The target is an alkyl hydroperoxide reductase subunit C/thiol specific antioxidant domain-containing protein from Bdellovibrionales.

Target sequence: MYRNMQRAAILFLTTFAFTASTWAYESVKSYQENPSSLKVLVFLSKNCPCSRSHVDHLNGLSQKYPNIAFYGVITDFFDKDSEPEIKAYFDSQNFKFPLIKDSEQMLVKKYGALKTPFSVIVQNQSSQEQVLYEGGVSDDHDFPSSTKHYLEENLAALAQGKDPIYKVGKSLGCYIRRF

Starting binder: QFNHVTREEFLETLKEFAQQAEDLGLDSAYDQIMEIIDELENNPEHFSEGVMVYELNWWQWYLKLYQ

This is the structural model for those sequences.
């Protein structure tokens, strides 16, 4: 309902706002135009326990690396849930980074995402992108059971000016519906 | 509805769903189910019981929409 450009104007008018959350998802275009030198996409789904078990870890990473643009990509739009049900779930999960409504599966197709959680590290140089990493967030369906933290280990290396440790990680979890 | 499956049962049921998708002319569903079968045959350790149950319940629901 509300758009990002309305948020500055809404600050003046919010004295009359109801308690309902605004629809705050970023666009695919907004992600593409973000000039950050490093961007992270994580593909997520509502009904996937694998995806859900990684949310707290992802929030921690986004806060640890505030100079990296994190985006969650919502993949549920060809599943059986309605858009309000999808929104209610993601609003309830306390994500510390913006979420993208990928209802046309543009990002799913561009990066070849098959499962959730799936992560991509993108390097941006003069509006040209290079994929530095694609794969799982960790090596387990359940984050507390994981022993390799692909995304975290790569970000730590990149933060030290090093090459990523992994270029491709094991991809586990629930399949994204692609239609 | 499925509650527990072995990997063997998962594979056999996916083959049945792939045949149903083919019979219904659901090319994208057929292709996606065949991708799962291929991964299961090459990397069975990628599949927890929870993932297998979820996939079977989802495809059973989806295919019923077209029957």
């Amino acid at each position: 309902m509300y758009r990002n450009m309305q948020r500055a104007a809404i600050l003046f008018l919010t004295t009359f706002a109801f308690t309902a959350s605004t629809w705050a998802y970023e666009s695919v275009k907004s992600y593409q135009e973000n000039p950050s030198s490093l961007k992270v996409l994580v593909f997520l789904s509502k009904n996937c326990p694998c995806s859900r078990s990684h949310v707290d870890h992802l929030n921690g990473l986004s806060q640890k690396y505030p100079n990296i643009a994190f985006y969650g990509v919502i993949t549920d739009f060809f599943d059986k849930d309605s858009e309000p049900e999808i929104k209610a779930y993601f609003d309830s999960q306390n994500f510390k980074f913006p979420l993208i409504k990928d209802s046309e599966q543009m990002l799913v197709k561009k990066y070849g995402a098959l499962k959730t959680p799936f992560s991509v590290i993108v390097q941006n140089q003069s509006s040209q992108e290079q994929v530095l990493y694609e794969g799982g967030v960790s090596d387990d369906h359940d984050f507390p059971s994981s022993t390799k933290h692909y995304l975290e280990e790569n970000l730590a290396a990149l933060a030290q000016g090093k090459d990523p440790i992994y270029k491709v990680g094991k991809s586990l979890g629930c399949y994204i519906r692609r239609f | 509805q499925f509650n527990h499956v072995t990997r063997e049962e998962f594979l056999e049921t996916l083959k049945e769903f792939a045949q149903q998708a083919e019979d219904l002319g659901l090319d994208s569903a057929y292709d996606q189910i065949m991708e799962i079968i291929d991964e299961l045959e090459n990397n069975p350790e990628h599949f927890s019981e929870g993932v297998m149950v979820y996939e079977l319940n989802w495809w059973q629901w989806y295919l019923k929409l077209y029957q």

Every structure and change in binding described here is a computer prediction, not an experimental observation.

Would the binder bind better or worse after Y54R? Its Y54, in helix 3, rests against the target's N47 and C174 and hydrogen bonds to D79. Far worse, according to the prediction, and no reliable bound arrangement emerges. Arginine could in principle pair with the aspartate, but a flexible, charged chain is probably a poor substitute for the flat ring.

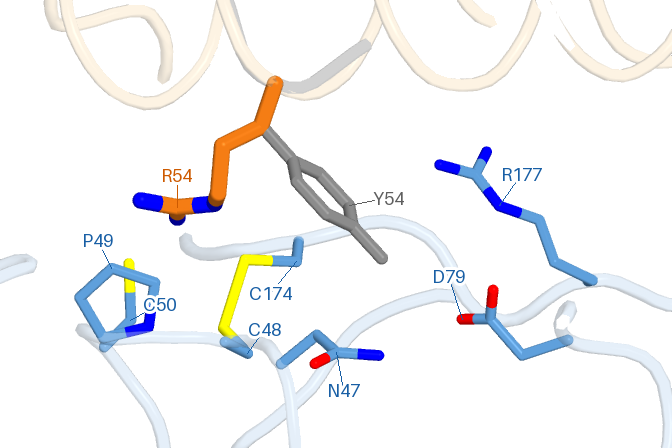
Y54R overlaid on the starting pose near target N47, D79 and C174, with the old side chain gray, the new one orange and target residues blue. Only one of the repeated predictions is pictured each time, with dashes for its possible hydrogen bonds; the text follows the consensus of the predictions, so the two can differ.

Is E45D a favourable change? The binder's E45 sits in a loop and makes no lasting contact with the target. The prediction is neutral. The shorter aspartate only grazes the target's H141 and K170, so little seems to be gained or lost, and the starting design remains the current lead.

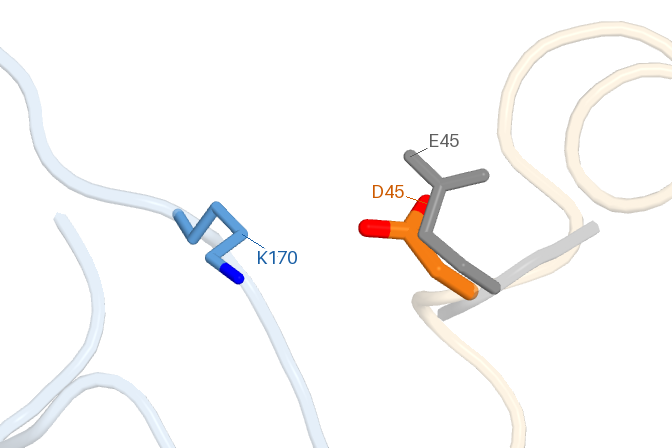
E45D beside target K170.

Does H46N help or hurt? The binder's H46, in the same loop, hydrogen bonds through its backbone to target H141 and leans on K170 and L172. Neither, as modelled, and the mutation is set aside. Asparagine gives up K170 but keeps L172 and the backbone bond, which may explain why the ring is dispensable.

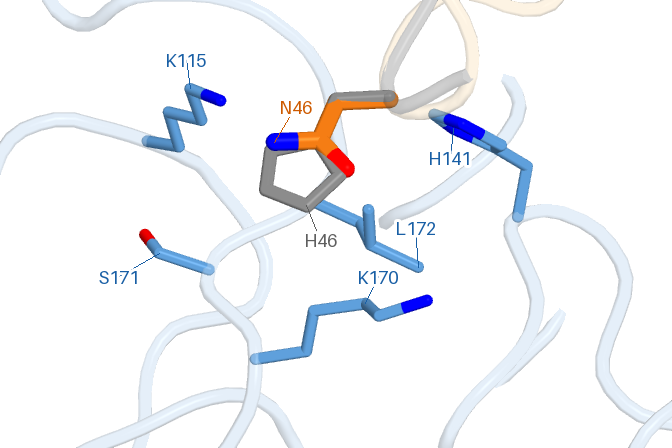
H46N with target H141, K170 and L172.

How would the binder fare with A29S/E39T/E55K? In helix 2, A29 brushes target F179, while E39 forms a salt bridge with K115 and a hydrogen bond with Y175. In helix 3, E55 lies against target Y175, bonds to its backbone and pairs with R177. Predicted binding is far worse, with no dependable pose. Removing both salt bridges and placing a lysine beside an arginine is a plausible cause, though the blame cannot be assigned to any one mutation.

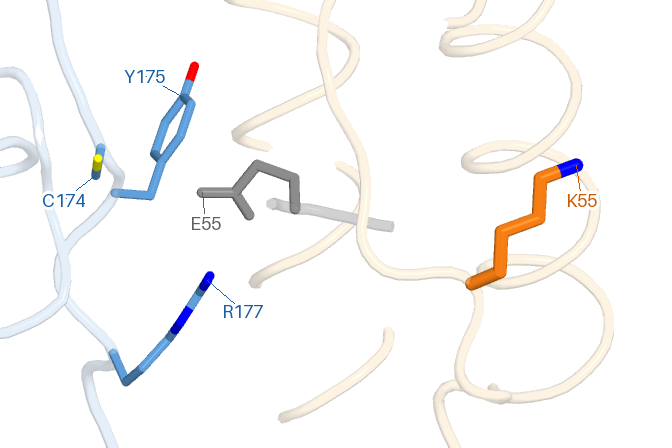
E55K overlaid on the starting pose, with target C174, Y175 and R177.

Would S28Y/H46N/W59F count as favourable? The binder's S28, in helix 2, bonds to the backbone of target R178 and touches F179. H46 meets H141, K170 and L172, and W59, in helix 3, sits against F179. Yes, the prediction is favourable, and this becomes the current lead.

Y28 keeps only the F179 contact, F59 settles against R177, and N46 retains H141 and L172 while hydrogen bonding to K170, which also pairs with the binder's E45. Meanwhile, binder Q32 lets go of R178, and W58 stops packing against D79. Since H46N was neutral alone, the gain may come from the other mutations or from the combination.

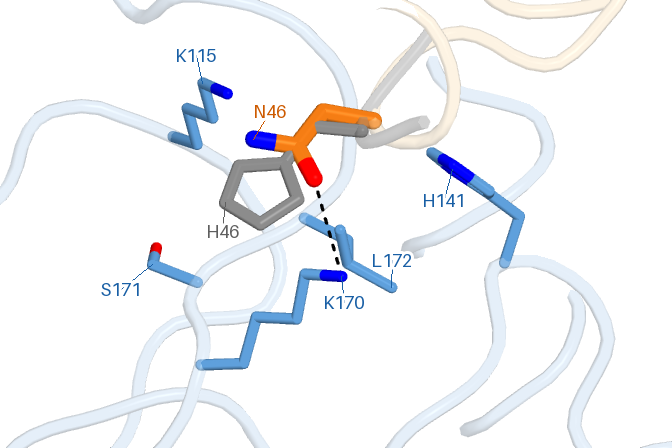
H46N within the triple mutant, near target H141, K170 and L172.

Does W58M help or hurt? In helix 3 of the current lead, W58 hydrogen bonds to target D79 and lies along R177. It hurts predicted binding. Methionine touches both residues but loses the hydrogen bond, and the binder's E45 and N46 lose their bonds to K170. A thin, flexible chain may fill this space less well than a ring.

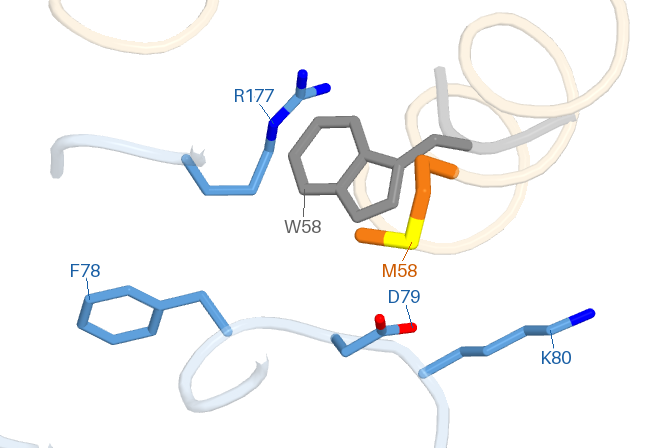
W58M among target F78, D79, K80 and R177.

Would the binder bind better or worse after Y54R in this newer background? Its Y54 still touches target N47 and C174 and bonds to D79. The prediction is again far worse, without a credible pose. Seeing this in two backgrounds strengthens the inference that arginine cannot supply the tyrosine's mix of ring surface and hydroxyl group.

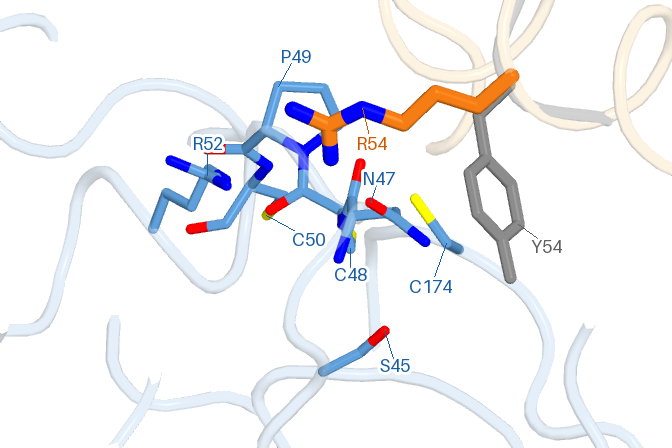
Y54R overlaid on the current lead's pose, near target N47, P49, C50 and C174.

Is Y28Q favourable for binding? The binder's Y28 rests on target F179. Yes, it is predicted to be, and the variant takes over as the current lead. Glutamine keeps that contact, binder W58 and Y62 return to F179, and Q32 regains its bond to the R178 backbone. Perhaps the slimmer side chain lets its neighbours close in around the target's last residues.

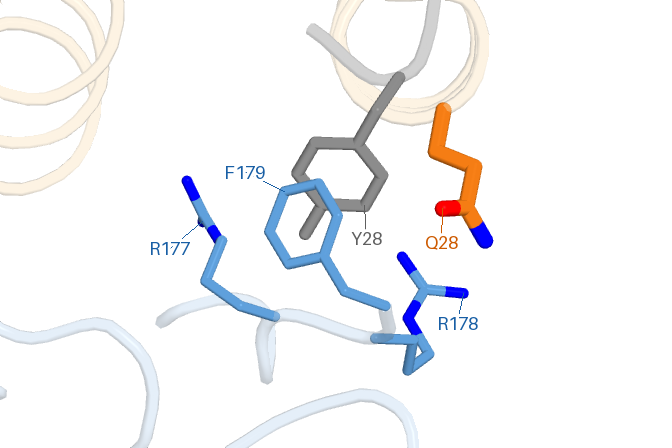
Y28Q beside target R177, R178 and F179.

Does V51Y help or hurt? The binder's V51, in helix 3, fits against target G173 and C174. It hurts badly in the model. Tyrosine keeps only C174, binder E35 and S48 lose their contacts with Y175 and H141 respectively, and W58 trades its bond to the F78 backbone for contacts with D79. Glycine has no side chain, so the binder comes close to the target's backbone here, and a large ring probably forces the surfaces to shift.

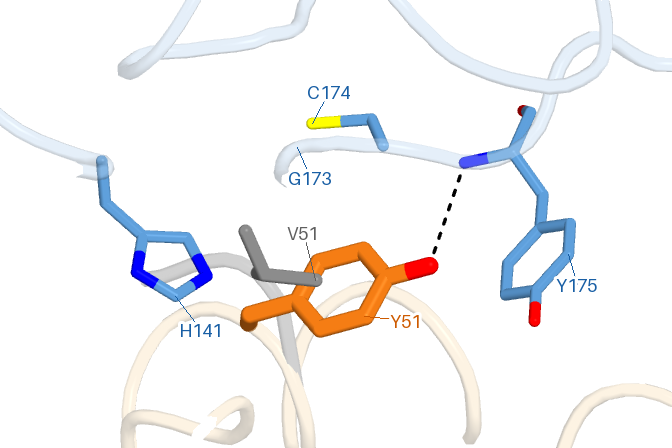
V51Y with target H141, G173, C174 and Y175.

Would binding be better or worse after F59R? The binder's F59 lies against target R177. Far worse, by the prediction, and no convincing complex forms. The likely trouble is that a positive charge now faces another arginine, where both tryptophan and phenylalanine offered an uncharged ring.

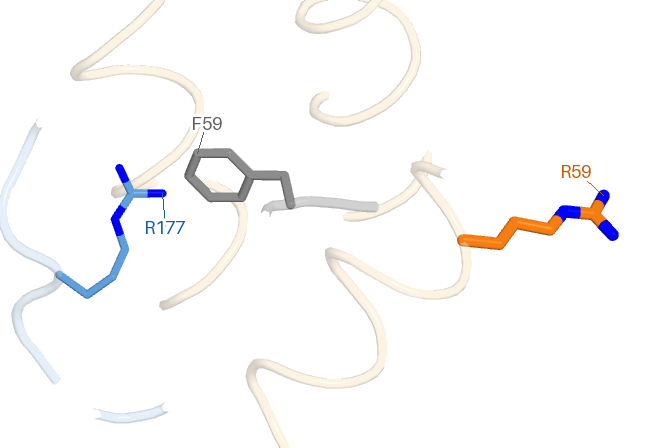
F59R overlaid on the current lead's pose, beside target R177.

Is S48A a change for the better? The binder's S48, a loop residue, touches target H141. It is computed to be neutral, so the current lead keeps its serine. Alanine makes the same contact, which suggests that the hydroxyl adds little.

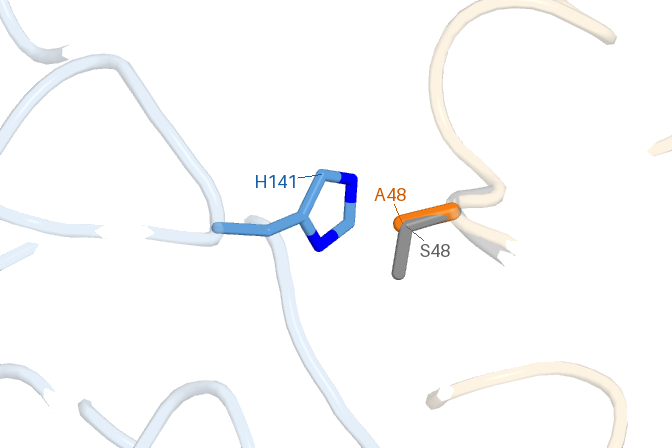
S48A next to target H141.

Does N46F help or hurt? The binder's N46 bonds through its backbone to target H141 and touches L172. The model says it hurts. Phenylalanine keeps both interactions and adds K170. Elsewhere, binder Y54 and W58 gain contacts with D79, while E35 loses Y175. These contacts do not readily explain the decline, although histidine and asparagine, which both fared better, share a polarity that phenylalanine lacks.

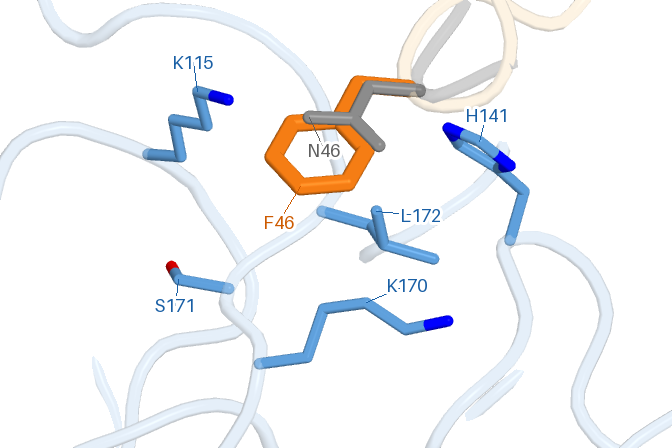
N46F near target H141, K170 and L172.

Would Q28V/F47P/F59H leave the binder better or worse off? Its Q28 touches target F179, F47 in the loop rests on Y175, and F59 meets R177. Far worse off, the prediction says, with no trustworthy pose. Valine is a poor helix former, proline removes a ring and constrains the loop, and histidine is smaller and more polar than phenylalanine. Any of these could contribute, and this trial cannot separate them.

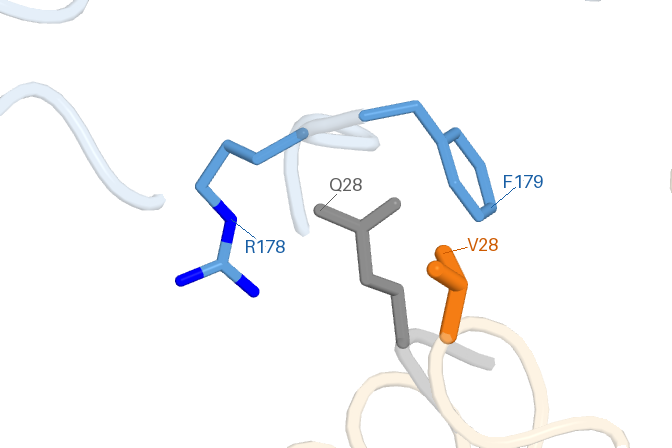
Q28V overlaid on the current lead's pose, beside target R178 and F179.

Is E35S favourable? The binder's E35, in helix 2, lies against target Y175 and forms a salt bridge with R178. The predicted effect is neither favourable nor harmful, and glutamate stays. Serine hardly reaches Y175, and binder F47 loses that contact too. However, binder Q32 moves from the R178 backbone to touch Y175 and bond to R177 and the I176 backbone, which may make up for the missing salt bridge.

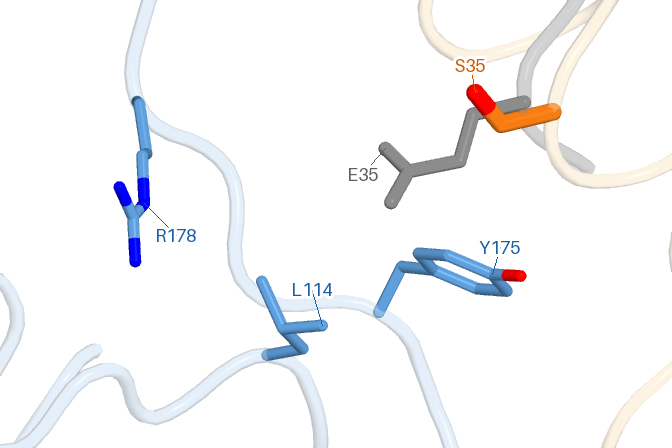
E35S with target L114, Y175 and R178.

Does W58F help or hurt? In the current lead, W58 bonds to the backbone of target F78 and packs against F78, R177 and F179. It is predicted to help, and the mutation is kept. Phenylalanine gives up F78 and sits among D79, R177 and F179, while binder Q32 makes the same switch seen with E35S. Methionine did worse than tryptophan in an earlier background and, like phenylalanine, lacks its hydrogen bond donor. That suggests a compact aromatic ring matters more here than the bond.

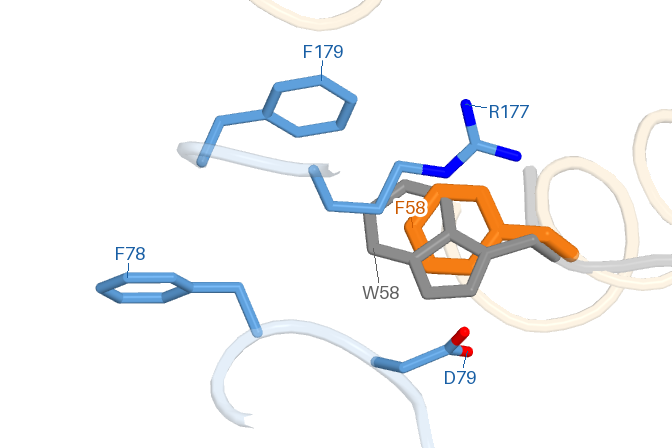
W58F among target F78, D79, R177 and F179.

That variant is the best design overall. It differs from the start by S28Q/H46N/W58F/W59F, is predicted to bind far better, and has a confidently modelled interface.

Final binder: QFNHVTREEFLETLKEFAQQAEDLGLDQAYDQIMEIIDELENNPENFSEGVMVYELNFFQWYLKLYQ

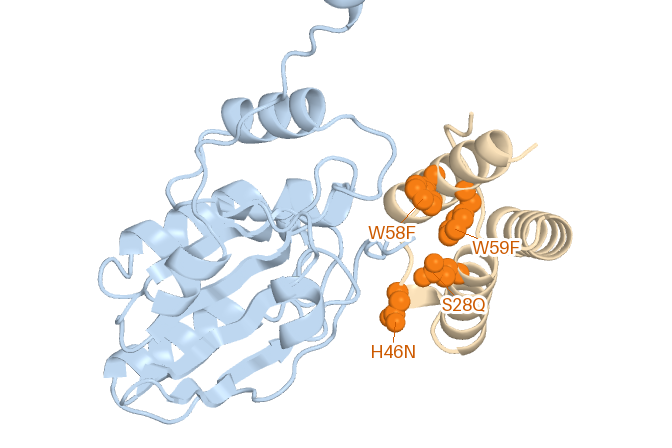
The final complex, with the target pale blue, the binder pale orange and side chains that differ from the start as orange spheres.

So what does this target want? The predictions favour a binder that wraps its C-terminal stretch, from L172 to F179, with uncharged rings on helix 3. Tyrosine at binder position 54 meets target N47, C174 and D79, and phenylalanines at 58 and 59 cover R177 and F179. Binder W61 and Y62, never varied, extend that surface against D79, K80 and F179. Position 51 appears to need something compact, like valine, against target G173 and C174.

Around these, the favoured design has glutamine at 28 against target F179, Q32 bonding to I176 and R177, and I36 against Y175. Its glutamates at 39 and 55 pair with target K115 and R177, although they were only changed together, whereas the salt bridge from 35 seems expendable. The loop is more forgiving, accepting either acid at 45, histidine or asparagine at 46, and serine or alanine at 48. The predictions argue against arginine at 54 or 59, a bulky ring at 51, methionine at 58, phenylalanine at 46 and, more tentatively, giving up the negative charges at 39 and 55.